# Side-chain replacements in a minibinder against a Thermoproteaceae phosphoribosyltransferase

Our target is a conjectural xanthine-guanine phosphoribosyltransferase from Thermoproteaceae.

Target sequence: MAIVEVGGVKVRFISWAEGIALSEALARRIEGDGYKPEVIVAISRGGLVPARIISDVLGVDDVISMGVKYWGLAQRRAERPLLYHSIEPGVIRDRKVLVVDEVADTGHTLMLAKNLLDLIGAAQIKTAVLHLKTTSQLTPDYYAERIEEWVWISYPWSRYEDLREFKKRGHDISKYIEKIC

Starting minibinder: SEQQRENQKFIDRVKRRLDEEKATVDINAMDEEELEYYLSFMEETFAIAVKHAEGEPGNTEDQLAQIAVLRKDLDEFIERIKAQLEEVKAAN

Modelled complex:
Amino acid sequence: MAIVEVGGVKVRFISWAEGIALSEALARRIEGDGYKPEVIVAISRGGLVPARIISDVLGVDDVISMGVKYWGLAQRRAERPLLYHSIEPGVIRDRKVLVVDEVADTGHTLMLAKNLLDLIGAAQIKTAVLHLKTTSQLTPDYYAERIEEWVWISYPWSRYEDLREFKKRGHDISKYIEKIC
Amino acid sequence: SEQQRENQKFIDRVKRRLDEEKATVDINAMDEEELEYYLSFMEETFAIAVKHAEGEPGNTEDQLAQIAVLRKDLDEFIERIKAQLEEVKAAN
């Protein structure tokens, strides 16, 4: 759970065990609230793993994804999410929806997802993330943990992307990933 | 039919939400970064919704006409956003 500093960046490394535990805790909060989603929309790609775990805990068969292009292009001025594959409206219309992502950083991706799902006729939409950053303009309906905006969260399902990104910055994070996997 | 009623509810929702969006947003007050975000937002939300309405089975001729008007309204608004974005880019 400790935050380490790598090249001036504060990083929290999440193990698989912790990722699973956070996802299950999130699912228990949703269940405890009495919300019974009929379809889960996973924000691709980071939301796919939490969504799969949550779908198992809640017993939700219908899991679909919403793709976001350009999320990783931090140098784009607006850092805008772009949808790169469509959602079939018939899966959404008149149903209770749960939107799942790994983190709410600015909240823009969740706002986009909510607006689209409302436009295509979802009966109810609730949002869930593992981590809520203080910079998010949208507070998800459910979150497992709050975290400071300046912390880089390294999830186990994206370790190789993080390895490549830190290598570009002149740093090797393999020792941290090996230790907490 | 049930399909035609559901299709009409969807058409009405998209029209209402687009009218509300246009009425509450001042694109002339946005900077370049905000306009780029907003353009992407409109293309990834309203444009997708209109495309799905266009593809729904069972639309009546009247519903198809309503969707065509909705498509035109959306395209005109998107063109206004693009025009404002170009104007802001030219001004630096």
């Amino acid at each position: 759970m400790a935050i380490v500093e790598v090249g001036g960046v504060k990083v929290r490394f999440i193990s698989w065990a912790e990722g699973i535990a956070l996802s299950e805790a999130l699912a228990r909060r949703i269940e405890g609230d009495g919300y019974k989603p009929e379809v889960i929309v996973a924000i691709s790609r980071g939301g796919l793993v939490p969504a799969r775990i949550i779908s198992d805990v809640l017993g939700v068969d219908d899991v679909i994804s919403m793709g976001v292009k350009y999320w990783g292009l931090a140098q784009r001025r607006a850092e805008r999410p772009l949808l790169y594959h469509s959602i079939e409206p018939g899966v959404i219309r008149d149903r209770k929806v749960l939107v799942v992502d790994e983190v709410a950083d600015t909240g823009h991706t969740l706002m986009l997802a909510k607006n689209l799902l409302d436009l295509i006729g979802a009966a109810q939409i609730k949002t869930a993330v593992l981590h809520l950053k203080t910079t998010s303009q949208l507070t998800p309906d459910y979150y497992a943990e709050r975290i400071e905006e300046w912390v880089w969260i390294s999830y186990p399902w994206s370790r190789y992307e993080d390895l490549r990104e830190f290598k570009k910055r002149g740093h090797d994070i393999s020792k941290y990933i090996e230790k907490i996997c | 039919s049930e399909q035609q009623r559901e299709n009409q509810k969807f058409i009405d929702r998209v029209k209402r939400r687009l009218d509300e969006e246009k009425a509450t947003v001042d694109i002339n007050a946005m900077d370049e970064e905000e306009l780029e975000y907003y353009l992407s937002f409109m293309e990834e939300t309203f444009a997708i919704a209109v495309k799905h309405a266009e593809g729904e089975p069972g639309n009546t001729e009247d519903q198809l006409a309503q969707i065509a008007v909705l498509r035109k309204d959306l395209d005109e608004f998107i063109e206004r956003i693009k025009a404002q974005l170009e104007e802001v880019k030219a001004a630096n």

Every structure and binding outcome here comes from a prediction model, and none has been measured.

## The binder's first two helices

We begin with H52N, in the binder's second helix. Swap it in and the design is predicted to bind much like the parent, our best design so far, which for now is the starting sequence. Neither histidine nor asparagine gives a reliable placement on the target, so we have no contacts to compare, and the parent stays.

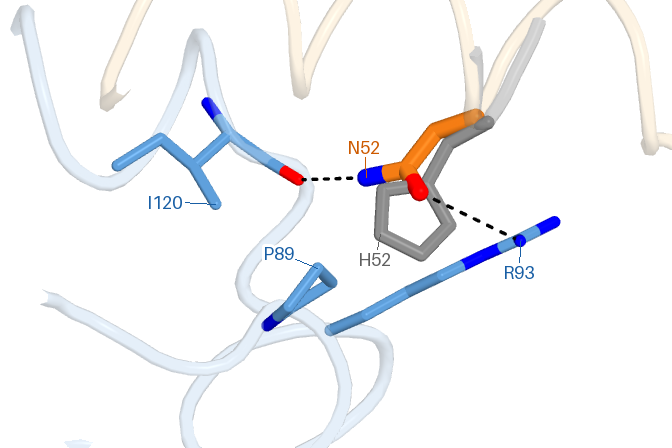
H52N near target P89, R93 and I120, with the old binder laid onto the new pose; the old side chain is gray, the new one orange and target residues blue. Only one of the repeated predictions is pictured each time, with dashes for its possible hydrogen bonds; the text goes by what most predictions agree on, which may be fewer bonds.

When I48M is introduced in round two, the modelled complex is about as tight as before. A branched hydrophobic side chain in the second helix becomes a more flexible one, but the binder's position remains uncertain. We keep isoleucine.

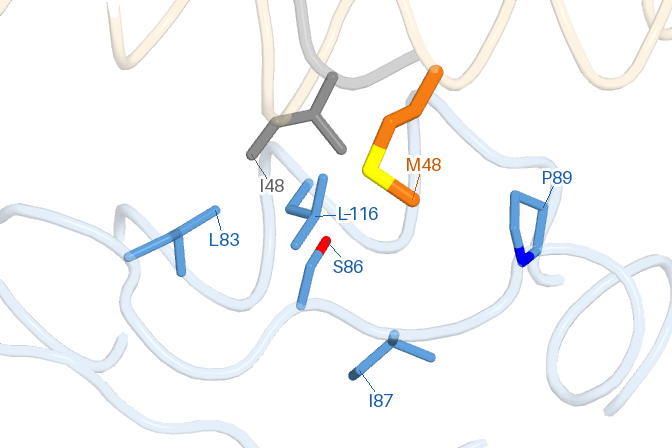
I48M with target L83, S86, I87, P89 and L116.

Think of round three, N7D+F10W+E33D, as neutral for predicted binding. The first helix gets a negative charge and a larger ring, and the second gets a shorter acid. Together they leave the docking unresolved, and we take none forward.

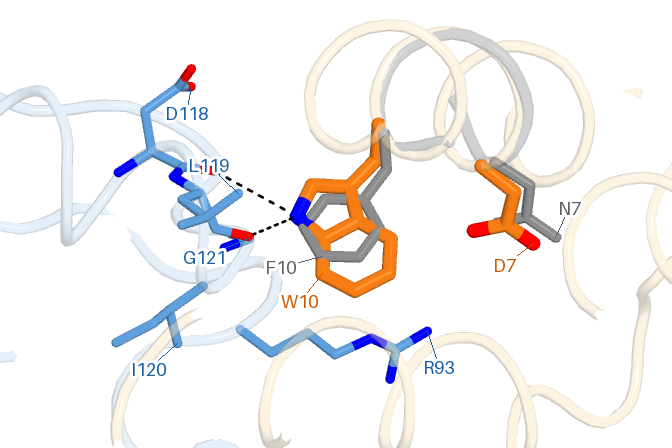
F10W and N7D near target R93, D118, L119 and I120, with the old binder laid onto the new pose.

In round four we examine A49N, and predicted binding is diminished. Asparagine is more polar than alanine and less suited to a helix, either of which might matter in the second helix. Without a trustworthy complex, contacts cannot tell us. Alanine stays.

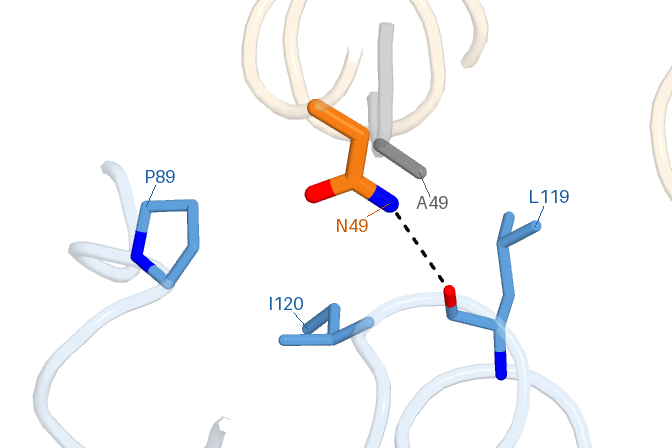
A49N with target P89, L119 and I120.

## Along the second helix

The E33K variant of round five roughly keeps its predicted affinity. Reversing this charge near the start of the helix does not settle the binder on the target, so the parent stands.

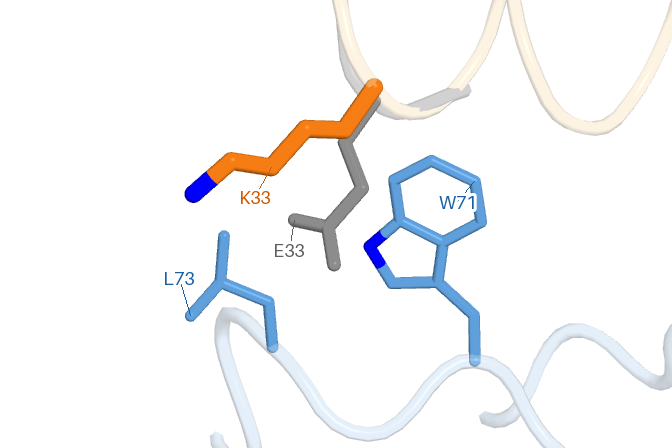
E33K near target W71 and L73, with the old binder laid onto the new pose.

Swap in E36R for round six and the binder is expected to bind about as well as the parent. This is another charge reversal, one turn along, again with no dependable docking. We keep glutamate.

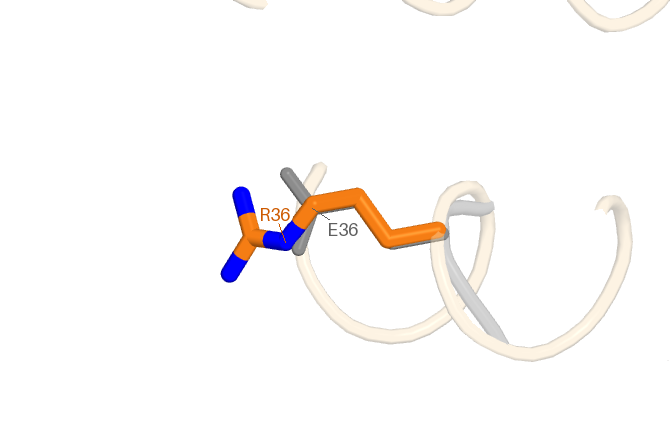
E36R, with the old binder laid onto the new pose and no target residue close enough to draw.

When E44D is introduced in round seven, computed binding is essentially no different. The acid keeps its charge and loses a carbon of reach. We still cannot say where the binder sits, and we leave the replacement behind.

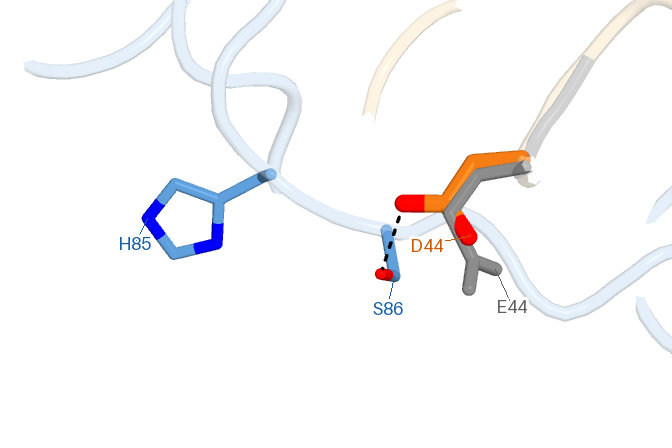
E44D near target H85 and S86, with the old binder laid onto the new pose.

Think of S40N, round eight, as a neutral replacement in the prediction. A small hydroxyl group gives way to a larger amide, neither yields a well-defined interface, and serine stays.

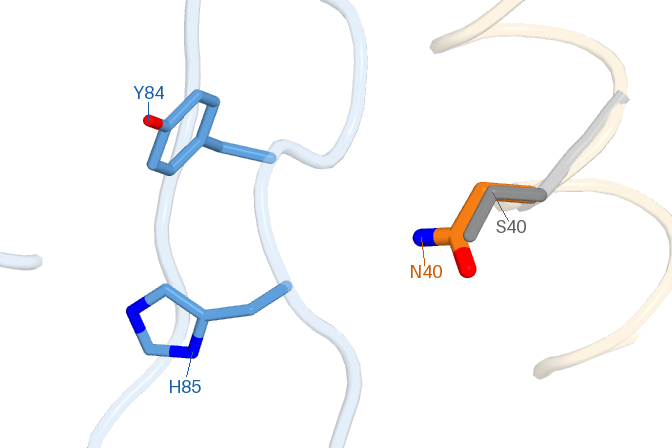
S40N near target Y84 and H85, with the old binder laid onto the new pose.

In round nine we examine Y37F, and predicted binding is greatly enhanced. The binder now takes a well-defined position, with its F37 resting against target P81 and H108. Notice that all we have removed is a hydroxyl group. A plausible reading is that this patch accepts a nonpolar ring, whereas tyrosine's hydroxyl would be crowded or buried without a partner. That is an inference, since we have no reliable tyrosine complex to inspect. This variant becomes the parent.

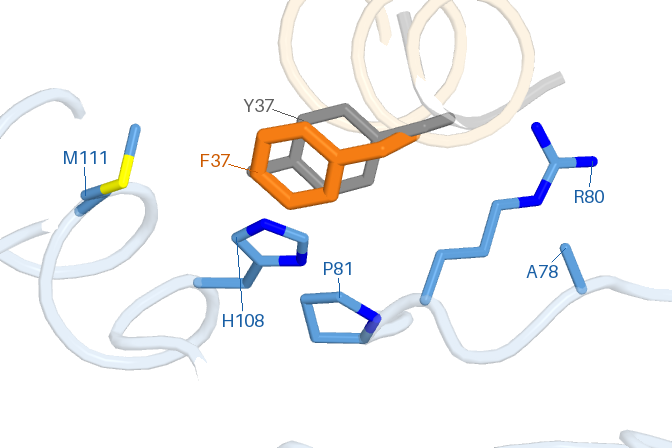
Y37F with target A78, R80, P81, H108 and M111.

## Facing the target helix that carries N115 and L119

The V14I variant of round ten gains a great deal of predicted affinity. Position 14 lies in the binder's first helix, and valine and isoleucine alike only graze target L119, so direct contact does not explain the gain. Elsewhere, binder F37 now also packs against target M111. Perhaps the extra carbon adjusts how the binder's helices fit together, and with that how they meet the target. We carry I14 forward alongside F37.

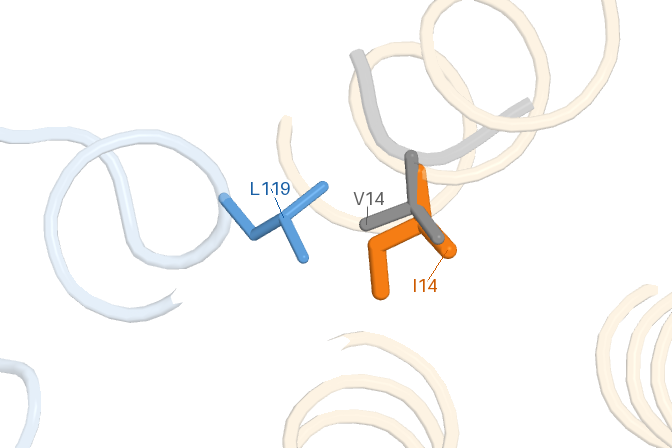
V14I with target L119.

Swap in T45S+A47G+I48V for round eleven and we end up with a stronger predicted binder. All three sit in the second helix. Binder T45 hydrogen-bonds to target N115 and packs against L112, N115 and L116; serine keeps all of that except the L112 contact. Binder I48 leans on target L116, while the smaller valine touches both L116 and L83. Position 47 makes no lasting target contact as alanine or glycine.

Farther away, binder E36 gains packing against target A78, and binder H52 gains a hydrogen bond to target S86. Smaller side chains may let the helix seat more closely, but we cannot credit any one replacement. All three enter the parent.

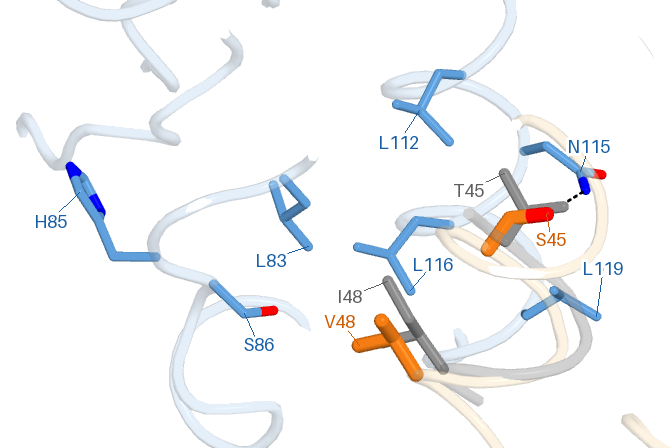
T45S and I48V with target L83, S86, L112, N115 and L116.

## The edge near target R76

When K89R is introduced in round twelve, the modelled complex is about equally tight. Binder K89, in the third helix, lies close to the similarly charged target R76. Arginine adds some packing against R76 but leaves two positive charges side by side, which may be why little changes. We keep lysine.

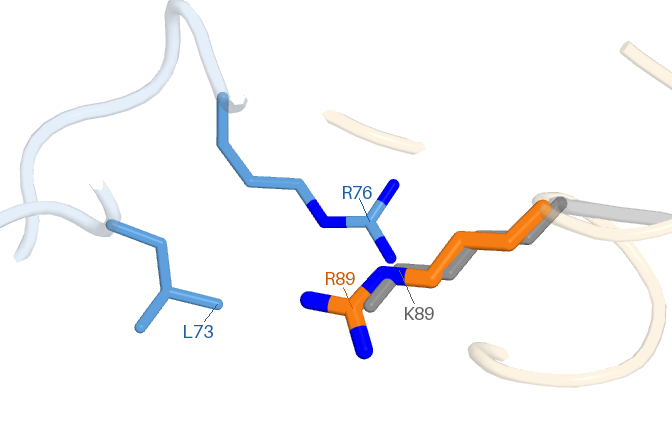
K89R with target L73 and R76.

## The middle of the interface and its neighbours

Think of S45F, round thirteen, as a large downgrade to predicted binding. In the parent, S45 hydrogen-bonds to target N115 and fits against N115 and L116. With phenylalanine, the binder no longer has a reliable placement at all. The ring cannot make that hydrogen bond, and it is probably too large for a space that accepts serine or threonine. Serine stays.

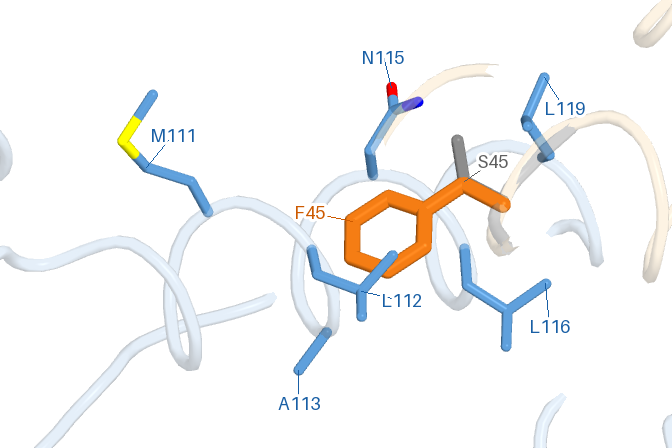
S45F near target L112, N115, L116 and L119, with the variant laid onto the earlier design's pose.

In round fourteen we examine E44Y+S45W+F46A, and predicted binding is sharply diminished. Consider what the parent has here: E44 packs against target L82, L83 and L112 and hydrogen-bonds to the L83 backbone, S45 bonds to target N115, and F46 rests on target L119. The variant has no dependable docking. Bulk at position 45 is a suspect, given the previous round, but losing the glutamate or the phenyl ring could also contribute. The parent stands.

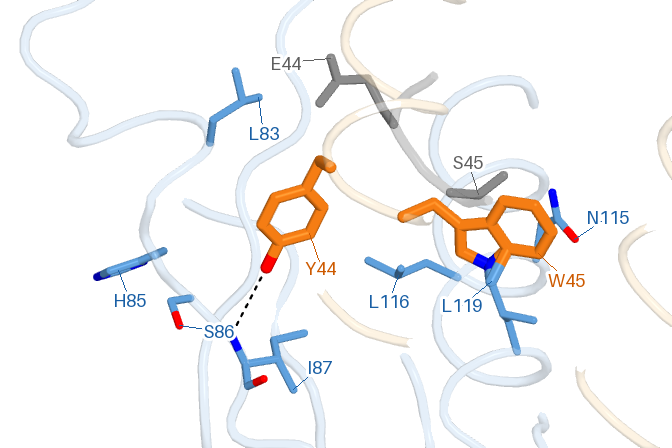
S45W and E44Y with target L83, H85, S86, N115 and L116.

The R17H+E44Y+F46I variant of round fifteen loses much of its predicted affinity. Binder R17, in the first helix, forms a salt bridge with target D118, hydrogen-bonds to N115 and packs against L119. Histidine touches D118 and L119 and hydrogen-bonds to D118, but the salt bridge and the N115 bond are gone. Binder Y44 keeps the packing on target L82, L83 and L112 while losing the backbone hydrogen bond, and binder I46 still meets target L119.

Elsewhere, binder R13 picks up contact with target L119, but binder V48 parts from target L83 and binder H52 loses its bond to target S86. Much of the packing survives, so the lost polar interactions are a reasonable explanation, although we cannot divide the blame among the replacements. We keep none of them.

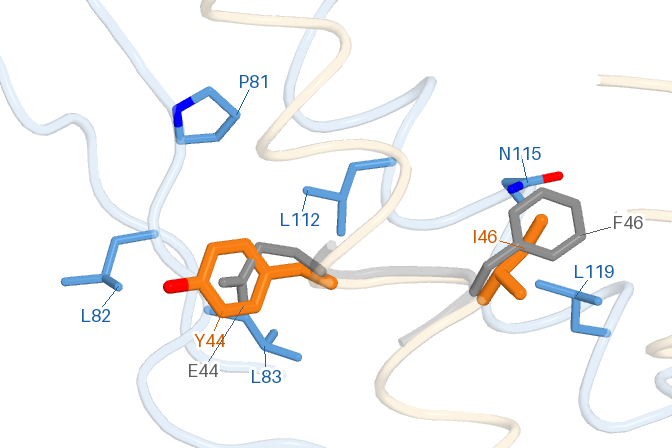
E44Y and F46I with target L82, L83, L112, N115 and L119.

Swap in R17K+F77Y+K89R for round sixteen and the design is expected to bind much like the parent. Binder K17 gives up arginine's hydrogen bond to target N115 but retains the D118 salt bridge and the L119 packing. In the binder's third helix, position 77 has no persistent target contact with either ring, and R89 lacks lysine's steady proximity to target R76. Binder E36 also loses its salt bridge with target R80. Set beside the previous round, this suggests that positive charge at position 17 matters more than the N115 bond, though neither round isolates it. The parent stays.

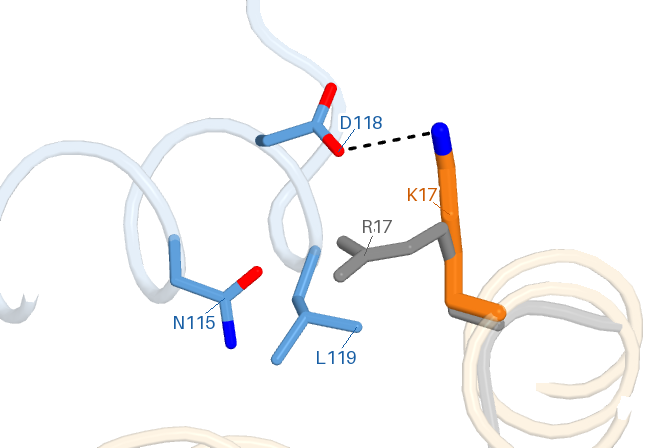
R17K with target N115, D118 and L119.

## The interface as a whole

Our best design is the one from round eleven. It carries V14I+Y37F+T45S+A47G+I48V and is predicted to bind far better than the start, with a confidently modelled interface.

Final sequence: SEQQRENQKFIDRIKRRLDEEKATVDINAMDEEELEFYLSFMEESFGVAVKHAEGEPGNTEDQLAQIAVLRKDLDEFIERIKAQLEEVKAAN

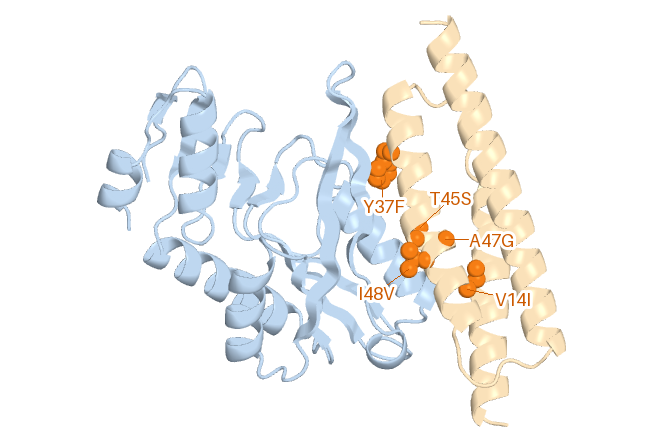
The whole final complex, with the target pale blue, the binder pale orange and side chains that differ from the start as orange spheres.

So what does this target want? The predictions favor a helix laid across its largely hydrophobic strand and helix surface. The clearest preferences are phenylalanine over tyrosine at binder position 37, against target P81, H108 and M111, and isoleucine over valine at position 14, probably as indirect support. Binder F41 covers target M111, L112 and N115, while binder F10, F46, V48 and A49 cover the patch formed by target L83, L116, L119 and I120.

In the middle, the predictions favor a small hydroxyl side chain at binder position 45, bonded to target N115, with serine doing best in company with G47 and V48. Around it, the favored design has E44 bonding to the backbone of target L83, H52 bonding to target S86 and the I87 backbone, and positive charges at positions 13 and 17 facing target D118. At the rim, binder E32, E36 and E56 pair with target R76, R80 and R93, although the R80 bridge appears dispensable.

What the predictions disfavor is a bulky aromatic ring at binder position 45, and combined replacements that give up both the position 17 salt bridge and the position 44 backbone bond. Asparagine at position 49 also fares worse, though we see it only in the starting design.